Substitutions in a nanobody against archaeal elongation factor 1-beta

The starting design is a 117-residue nanobody with no settled position on its target, elongation factor 1-beta from Archaea. Every structure and outcome here is a computer prediction, untested by experiment.

Target: MSARVLVTLKVYPVDIEVDLDDLAKRIAEGLPKEYKLLDYKKEPIAFGLNALMTLISIPEETVGGTEDLEERVKRVDGVSEVEVLFVRRVS

Starting nanobody: QVQLVESGGGLVQSGDSLRLSCTASGRDFEFFNMGWYRQAPGKRRELVADIDTAGITKYADSVKGRFTISRDNTKDTVYLQMNSLKPEDTAVYYCNARSEMIGLDYWGKGTQVTVSS

Backbone model:
């Protein structure tokens, strides 16, 4: 396996009615084949509002680092904002 | 999501060896820290051995020198080689997978190891 970069991307939904399991599925379906959604969890950020925490791998040599990933996820229906929390290279 | 299945437990005599296996299904195993925990009746679950994504291992003092943890990322499997087993090693042994980057823990259902004197 080529060297990868793991990205923890926090995804804020537009409102509390967004089904986060469905959102994760839509995110995964919208990724190019070289990116991979490895796992996700729901994280409370306020009463009744959860964010979607995602762990995504991208190739180490991705031009612009995480910028393309952020832009793609931001365009998914139901996403308000994205935030890169952690980036770690793995061999 | 990650599913963990342990195998290799059983009834053995003091001094015997056993090898436990834990296979992860449905996910990329190499990105998880893996571990073995055990729980005897009436006791708390305790760490036995841990192996991180870089292959660095840690052991409980009570098993150091007798047990060896290893992983095979091509088979999505973590192993626990248990030598010189003692009656006090009797417990249910649980496989654990952790993703530190998003704070998730996964647990297997456990496999029973019973060591008779």
């Amino acid at each position: 396996m080529s060297a990868r970069v793991l990205v923890t991307l926090k995804v804020y939904p537009v409102d509390i009615e967004v089904d986060l399991d469905d959102l994760a599925k839509r995110i995964a379906e919208g990724l190019p084949k070289e990116y991979k959604l490895l796992d996700y969890k729901k994280e409370p950020i306020a009463f009744g509002l959860n964010a979607l925490m995602t762990l995504i791998s991208i190739p180490e040599e991705t031009v612009g680092g995480t910028e393309d990933l952020e832009e793609r996820v931001k365009r998914v229906d139901g996403v308000s904002e994205v935030e890169v929390l952690f980036v770690r290279r793995v061999s | 999501q990650v599913q963990l299945v342990e195998s290799g437990g059983g009834l053995v005599q003091s001094g015997d060896s056993l090898r436990l296996s834990c296979t992860a299904s449905g996910r990329d195993f190499e990105f998880f820290n893996m571990g073995w925990y055990r729980q005897a009746p009436g006791k708390r679950r305790e760490l036995v051995a841990d192996i991180d994504t870089a292959g660095i291992t840690k052991y409980a003092d009570s098993v150091k020198g007798r047990f060896t943890i290893s992983r095979d990322n091509t088979k999505d499997t973590v192993y626990l080689q248990m030598n010189s087993l003692k009656p006090e090693d009797t417990a249910v042994y649980y496989c654990n997978a952790r993703s530190e980057m998003i704070g998730l823990d996964y647990w297997g259902k456990g496999t029973q190891v019973t060591v008779s004197s």

Residues are numbered sequentially along each chain, not by an antibody scheme. Each nanobody mutant is built from, and compared with, the best design so far, called the reference.

Does T53Q, in the CDR2 loop, leave binding unchanged?

Result: No, predicted binding goes up, and this mutant becomes the reference. The nanobody now settles against the target's strands. Gln53 itself only grazes target Arg88, so its contacts do little to explain the gain.

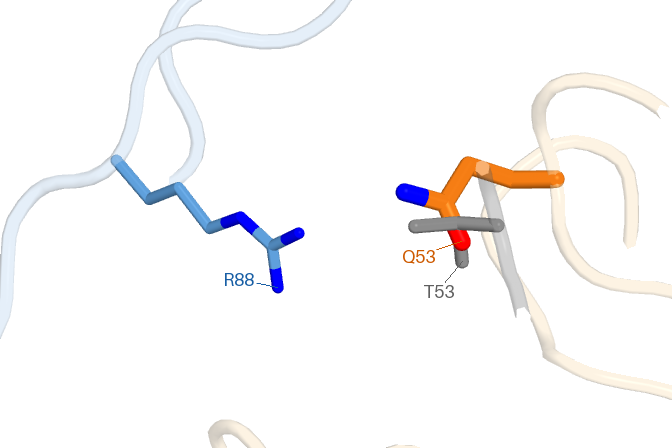
T53Q beside target Arg88, with the old side chain gray, the new one orange and target residues blue. In every panel, a dashed line is a polar contact in that particular model; the text counts only contacts that most of the models share.

Is the I102L mutant, altered in CDR3, predicted to bind more strongly?

Result: No, it appears comparable, so Ile102 stays. Both side chains lie against target Tyr40, Met53 and Leu55, and a backbone hydrogen bond to target Lys41 survives. Leucine trades packing on target Lys41 and Thr54 for Asp39, but the patch seems to accept either hydrophobic shape.

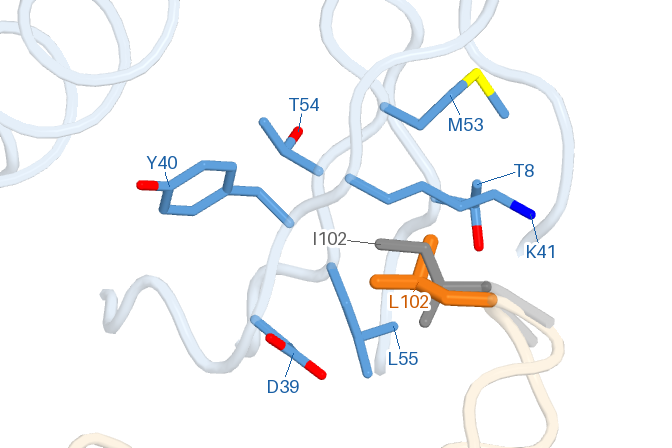
I102L among target Asp39, Tyr40, Lys41, Met53 and Leu55.

Would you expect F31L, in CDR1, to push affinity up or down?

Result: Down, and far down, in the prediction. Phe31 rests on target Arg4, Leu6 and Val90, whereas the leucine mutant cannot be placed reliably. This reference may depend on the ring's broad surface, and it keeps Phe31.

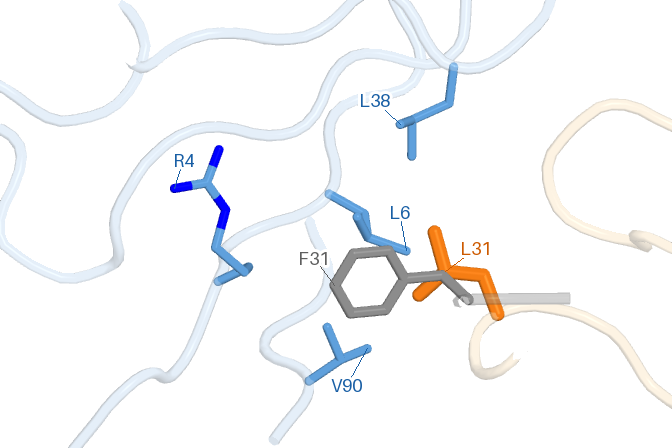
F31L with target Arg4, Leu6, Leu38 and Val90.

Could F31Y, together with G103H in CDR3, give the binder a tighter hold?

Result: No, the modelled hold is much looser, with no clear binding position, and both are dropped. Tyrosine adds a hydroxyl to a ring in largely hydrophobic surroundings, while histidine adds bulk where Gly103 just brushes target Lys41. Either could be responsible.

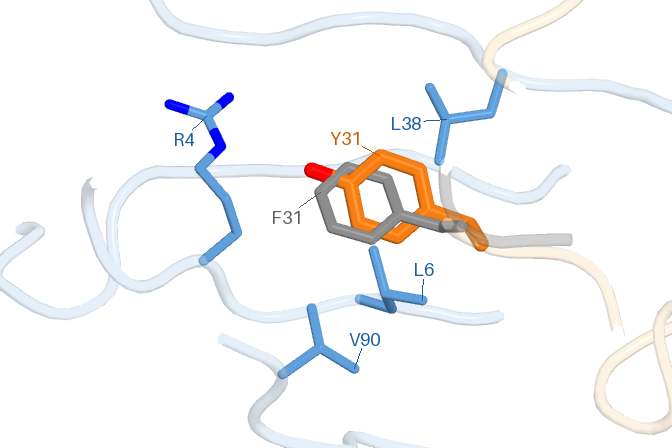
F31Y with target Arg4, Leu6, Leu38 and Val90.

What happens to binding if we go with S99W in CDR3?

Result: Predicted binding gets much weaker, and the reference stands. Ser99 scarcely reaches target Leu55, and with tryptophan the docking becomes uncertain. The large ring may be hard to accommodate among these particular neighbours.

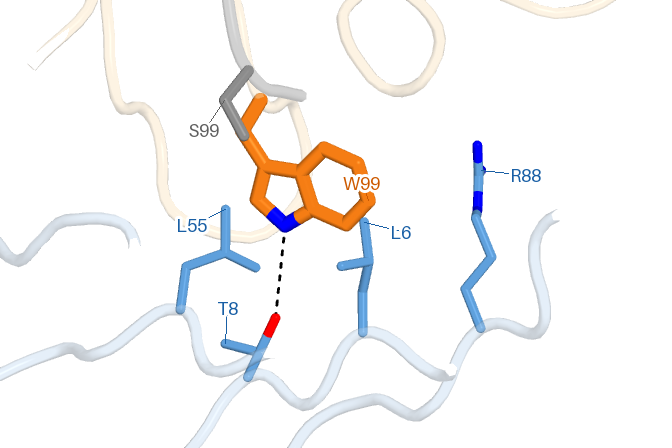
S99W with target Leu6, Thr8, Leu55 and Arg88.

Does R27M, in CDR1, leave binding unchanged?

Result: No, computed binding falls sharply, so Arg27 stays. It forms a salt bridge with target Asp39 and a hydrogen bond to the backbone of target Leu38. Methionine's side chain can supply neither, which plausibly explains why the mutant finds no dependable fit.

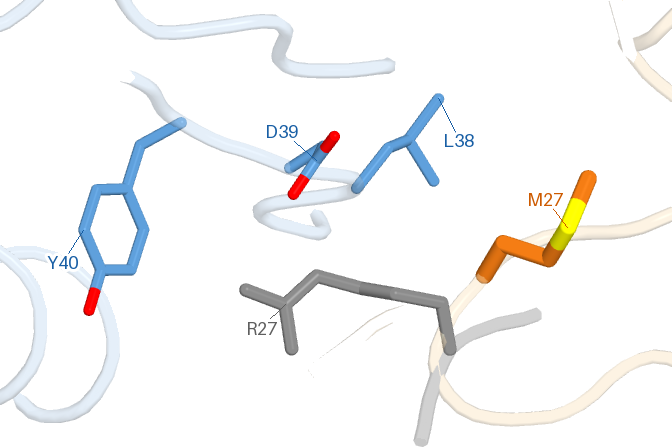
R27M with target Leu38, Asp39 and Tyr40.

Is the I102A mutant predicted to bind more strongly?

Result: No, it appears to bind far more weakly and is discarded. Ile102 spans target Tyr40, Lys41, Met53, Thr54 and Leu55. The mutant has no settled position, probably because alanine's lone methyl group leaves much of that patch uncovered.

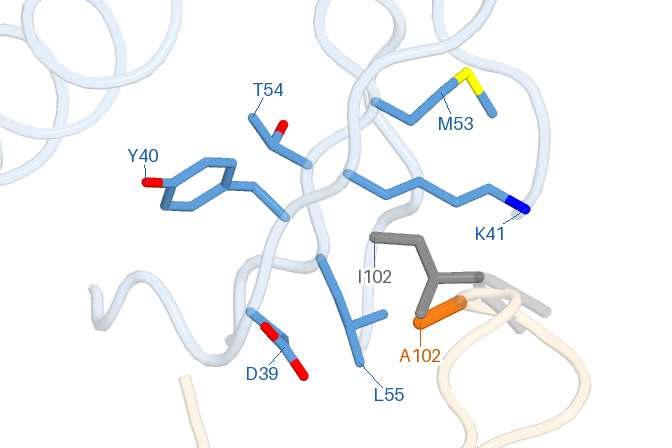
I102A laid onto the reference pose, with target Tyr40, Lys41, Met53 and Leu55.

Which way do D28E in CDR1 and I102D together push affinity?

Result: Steeply down, by prediction, leaving no reliable placement, and neither is kept. Glutamate lengthens a side chain that forms a salt bridge with target Lys36, while aspartate brings charge to the hydrophobic patch around target Met53. The latter looks costlier, but the pair cannot separate the effects.

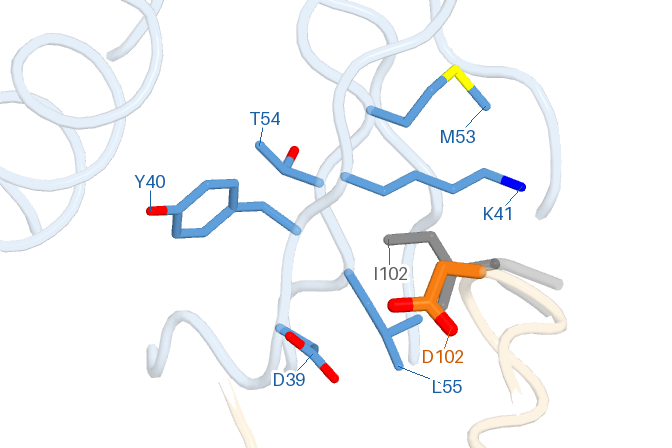
I102D laid onto the reference pose, with target Asp39, Tyr40, Met53 and Leu55.

Could F32K in CDR1, combined with I102P, tighten the hold?

Result: No, the predicted hold is looser, and the reference stays. Lys32 replaces ring packing on target Asp39 with a salt bridge. Pro102 retains the backbone bond to target Lys41 but loses isoleucine's packing. The nanobody shifts, and its Met101 loses contacts with target Leu6, Thr8 and Phe86. The new interactions apparently cannot repay those losses.

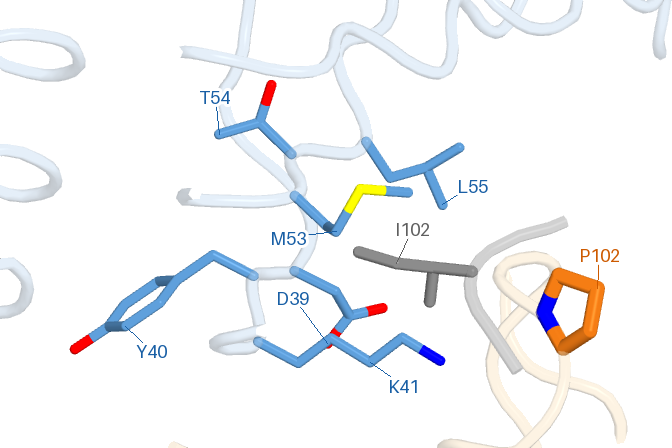
I102P with target Tyr40, Lys41, Met53 and Leu55.

What happens to binding with F32Y?

Result: It improves in the model, making this the reference. Phe32 only leans on target Asp39, whereas Tyr32 hydrogen bonds to it, and a hydroxyl is a natural partner for a carboxylate. The binder's Phe31 also gains contact with target Leu38, and its Met101 with target Val7.

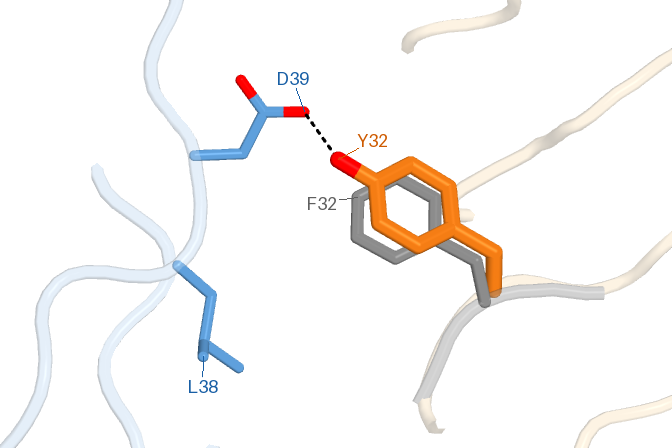
F32Y with target Leu38 and Asp39.

Does pairing I102L with G103D leave binding unchanged?

Result: No, predicted binding goes up, and both are carried forward. Leu102 covers isoleucine's patch plus target Asp39, and Asp103 makes a backbone hydrogen bond to target Lys41, which glycine hardly touched. Elsewhere, binder Glu100 gains a salt bridge with target Arg88, and binder Tyr106 meets target Asp39. The earlier neutral result for I102L points toward Asp103, though G103D is not tested alone.

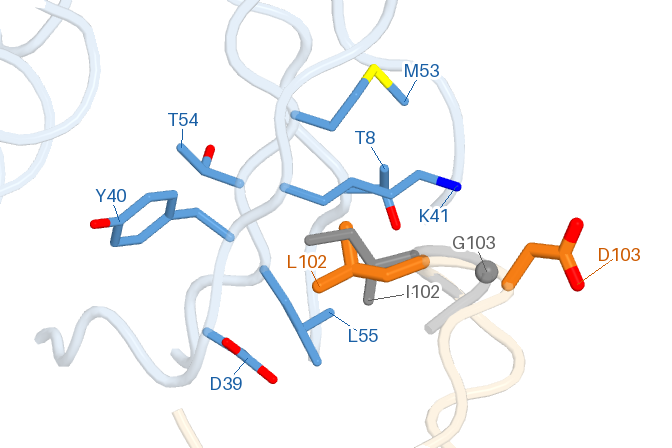
I102L and G103D with target Asp39, Tyr40, Lys41, Met53 and Leu55.

Is S99W predicted to strengthen binding on this reference?

Result: Yes, it appears to bind more strongly, and Trp99 is adopted. Where serine skimmed target Leu55, tryptophan covers target Leu38, Asp39 and Leu55 and hydrogen bonds to that aspartate. Binder Tyr32 gives up its own bond there, and binder Phe31 exchanges target Leu6 and Leu38 for Met1. The same substitution fared badly before, so the intervening changes at 32, 102 and 103 presumably let the ring fit.

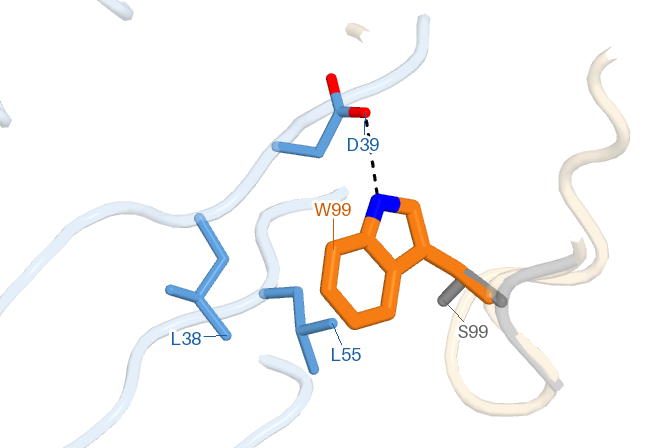
S99W with target Leu38, Asp39 and Leu55.

Do you think M101I, in CDR3, moves affinity up or down?

Result: Down, by a large predicted margin, so Met101 stays. Methionine reaches target Leu6, Val7, Leu55, Phe86, Val87 and Arg88, with a backbone hydrogen bond to target Thr8. Of these, isoleucine keeps only Phe86, and binder Leu102 and Asp103 lose contacts too. The site seems to need a long, flexible chain over one that branches near the backbone.

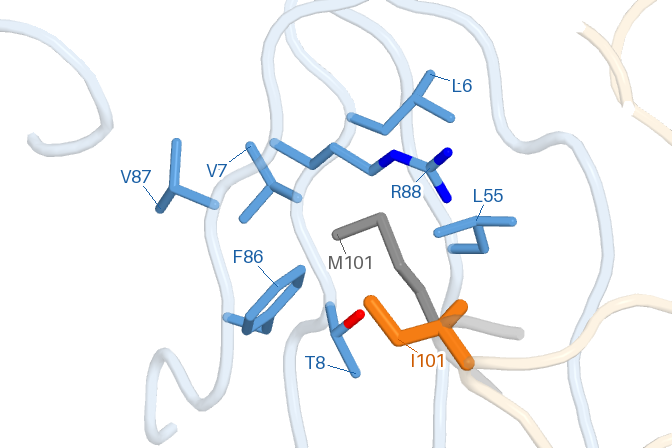
M101I with target Leu6, Thr8, Leu55, Phe86 and Arg88.

Could F31L give the current reference a tighter hold?

Result: Yes, the computed hold is tighter, and Leu31 joins the reference. Phe31 now touches target Met1 and Val90, and leucine settles on target Leu38 instead, although binder Glu100 loses its salt bridge. With the ring already away from target Leu6 and binder Trp99 in place, the earlier need for phenylalanine may have gone.

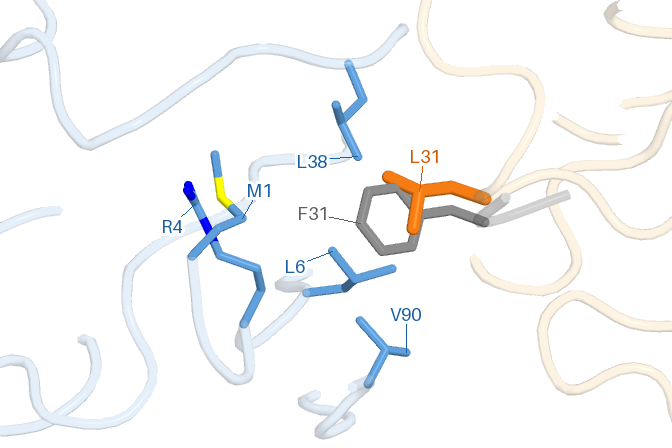
F31L with target Met1, Leu6, Leu38 and Val90.

What happens to binding if we choose W99R?

Result: It is predicted to weaken, so Trp99 remains. Arginine forms a salt bridge with target Asp39 and a hydrogen bond to the backbone of target Leu38, but gives up packing on target Leu38 and Leu55. Binder Gln53 also leaves target Val90. Covering the leucines seems to be worth more here than pairing charges.

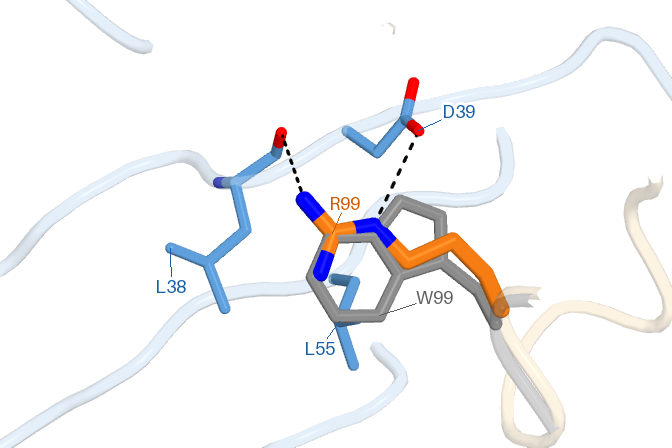
W99R with target Leu38, Asp39 and Leu55.

Does M101N leave binding unchanged?

Result: No, modelled binding goes down, and Met101 is retained. Asparagine makes only glancing contact with target Leu6, Thr8, Leu55, Phe86 and Arg88, and binder Leu104 comes off target Lys41. A short polar side chain is probably a poor filler for this mostly hydrophobic site.

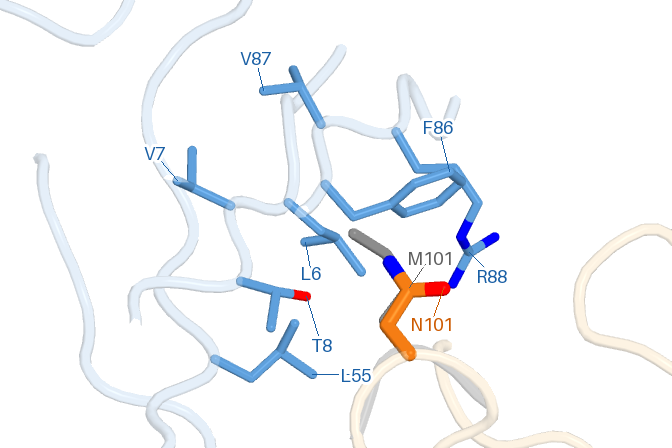
M101N with target Leu6, Thr8, Leu55, Phe86 and Arg88.

The best design overall carries F31L, F32Y, T53Q, S99W, I102L and G103D. It has a confidently modelled interface and is predicted to bind far better than the start.

Final nanobody: QVQLVESGGGLVQSGDSLRLSCTASGRDFELYNMGWYRQAPGKRRELVADIDQAGITKYADSVKGRFTISRDNTKDTVYLQMNSLKPEDTAVYYCNARWEMLDLDYWGKGTQVTVSS

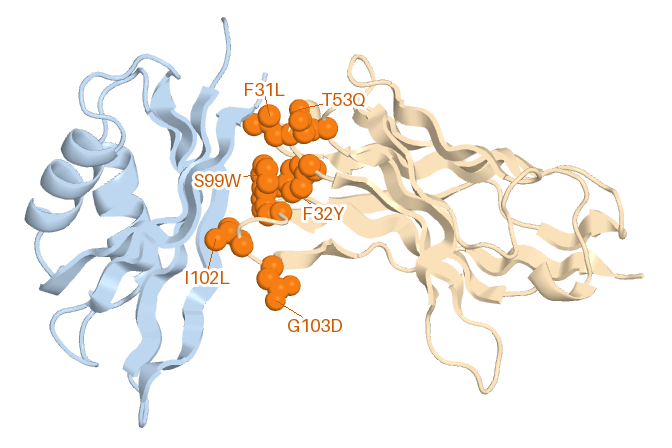
The final complex, with the target pale blue, the binder pale orange and side chains that differ from the start as orange spheres.

The predictions favor a binder that lays CDR3 against the target's strands, making backbone hydrogen bonds from position 101 to target Thr8 and from 102 and 103 to target Lys41. They prefer methionine's long hydrophobic chain at 101, leucine or isoleucine at 102 and, once Tyr32, Leu102 and Asp103 are present, tryptophan at 99. Around that core, the favored design offers hydrogen bonds to target Asp39, an acid at 28 for target Lys36, and a hydrophobic residue at 31 for target Leu38.

They disfavor isoleucine or a short polar residue at 101, shrinking 102, trading ring packing for charge at 99 and, where tested, replacing Arg27 with methionine. Aspartate and proline at 102 also look unpromising, though each comes with a second substitution. At 31 and 99 the preferred side chain depends on the rest of the binder, so those choices are worth revisiting when their neighbours change.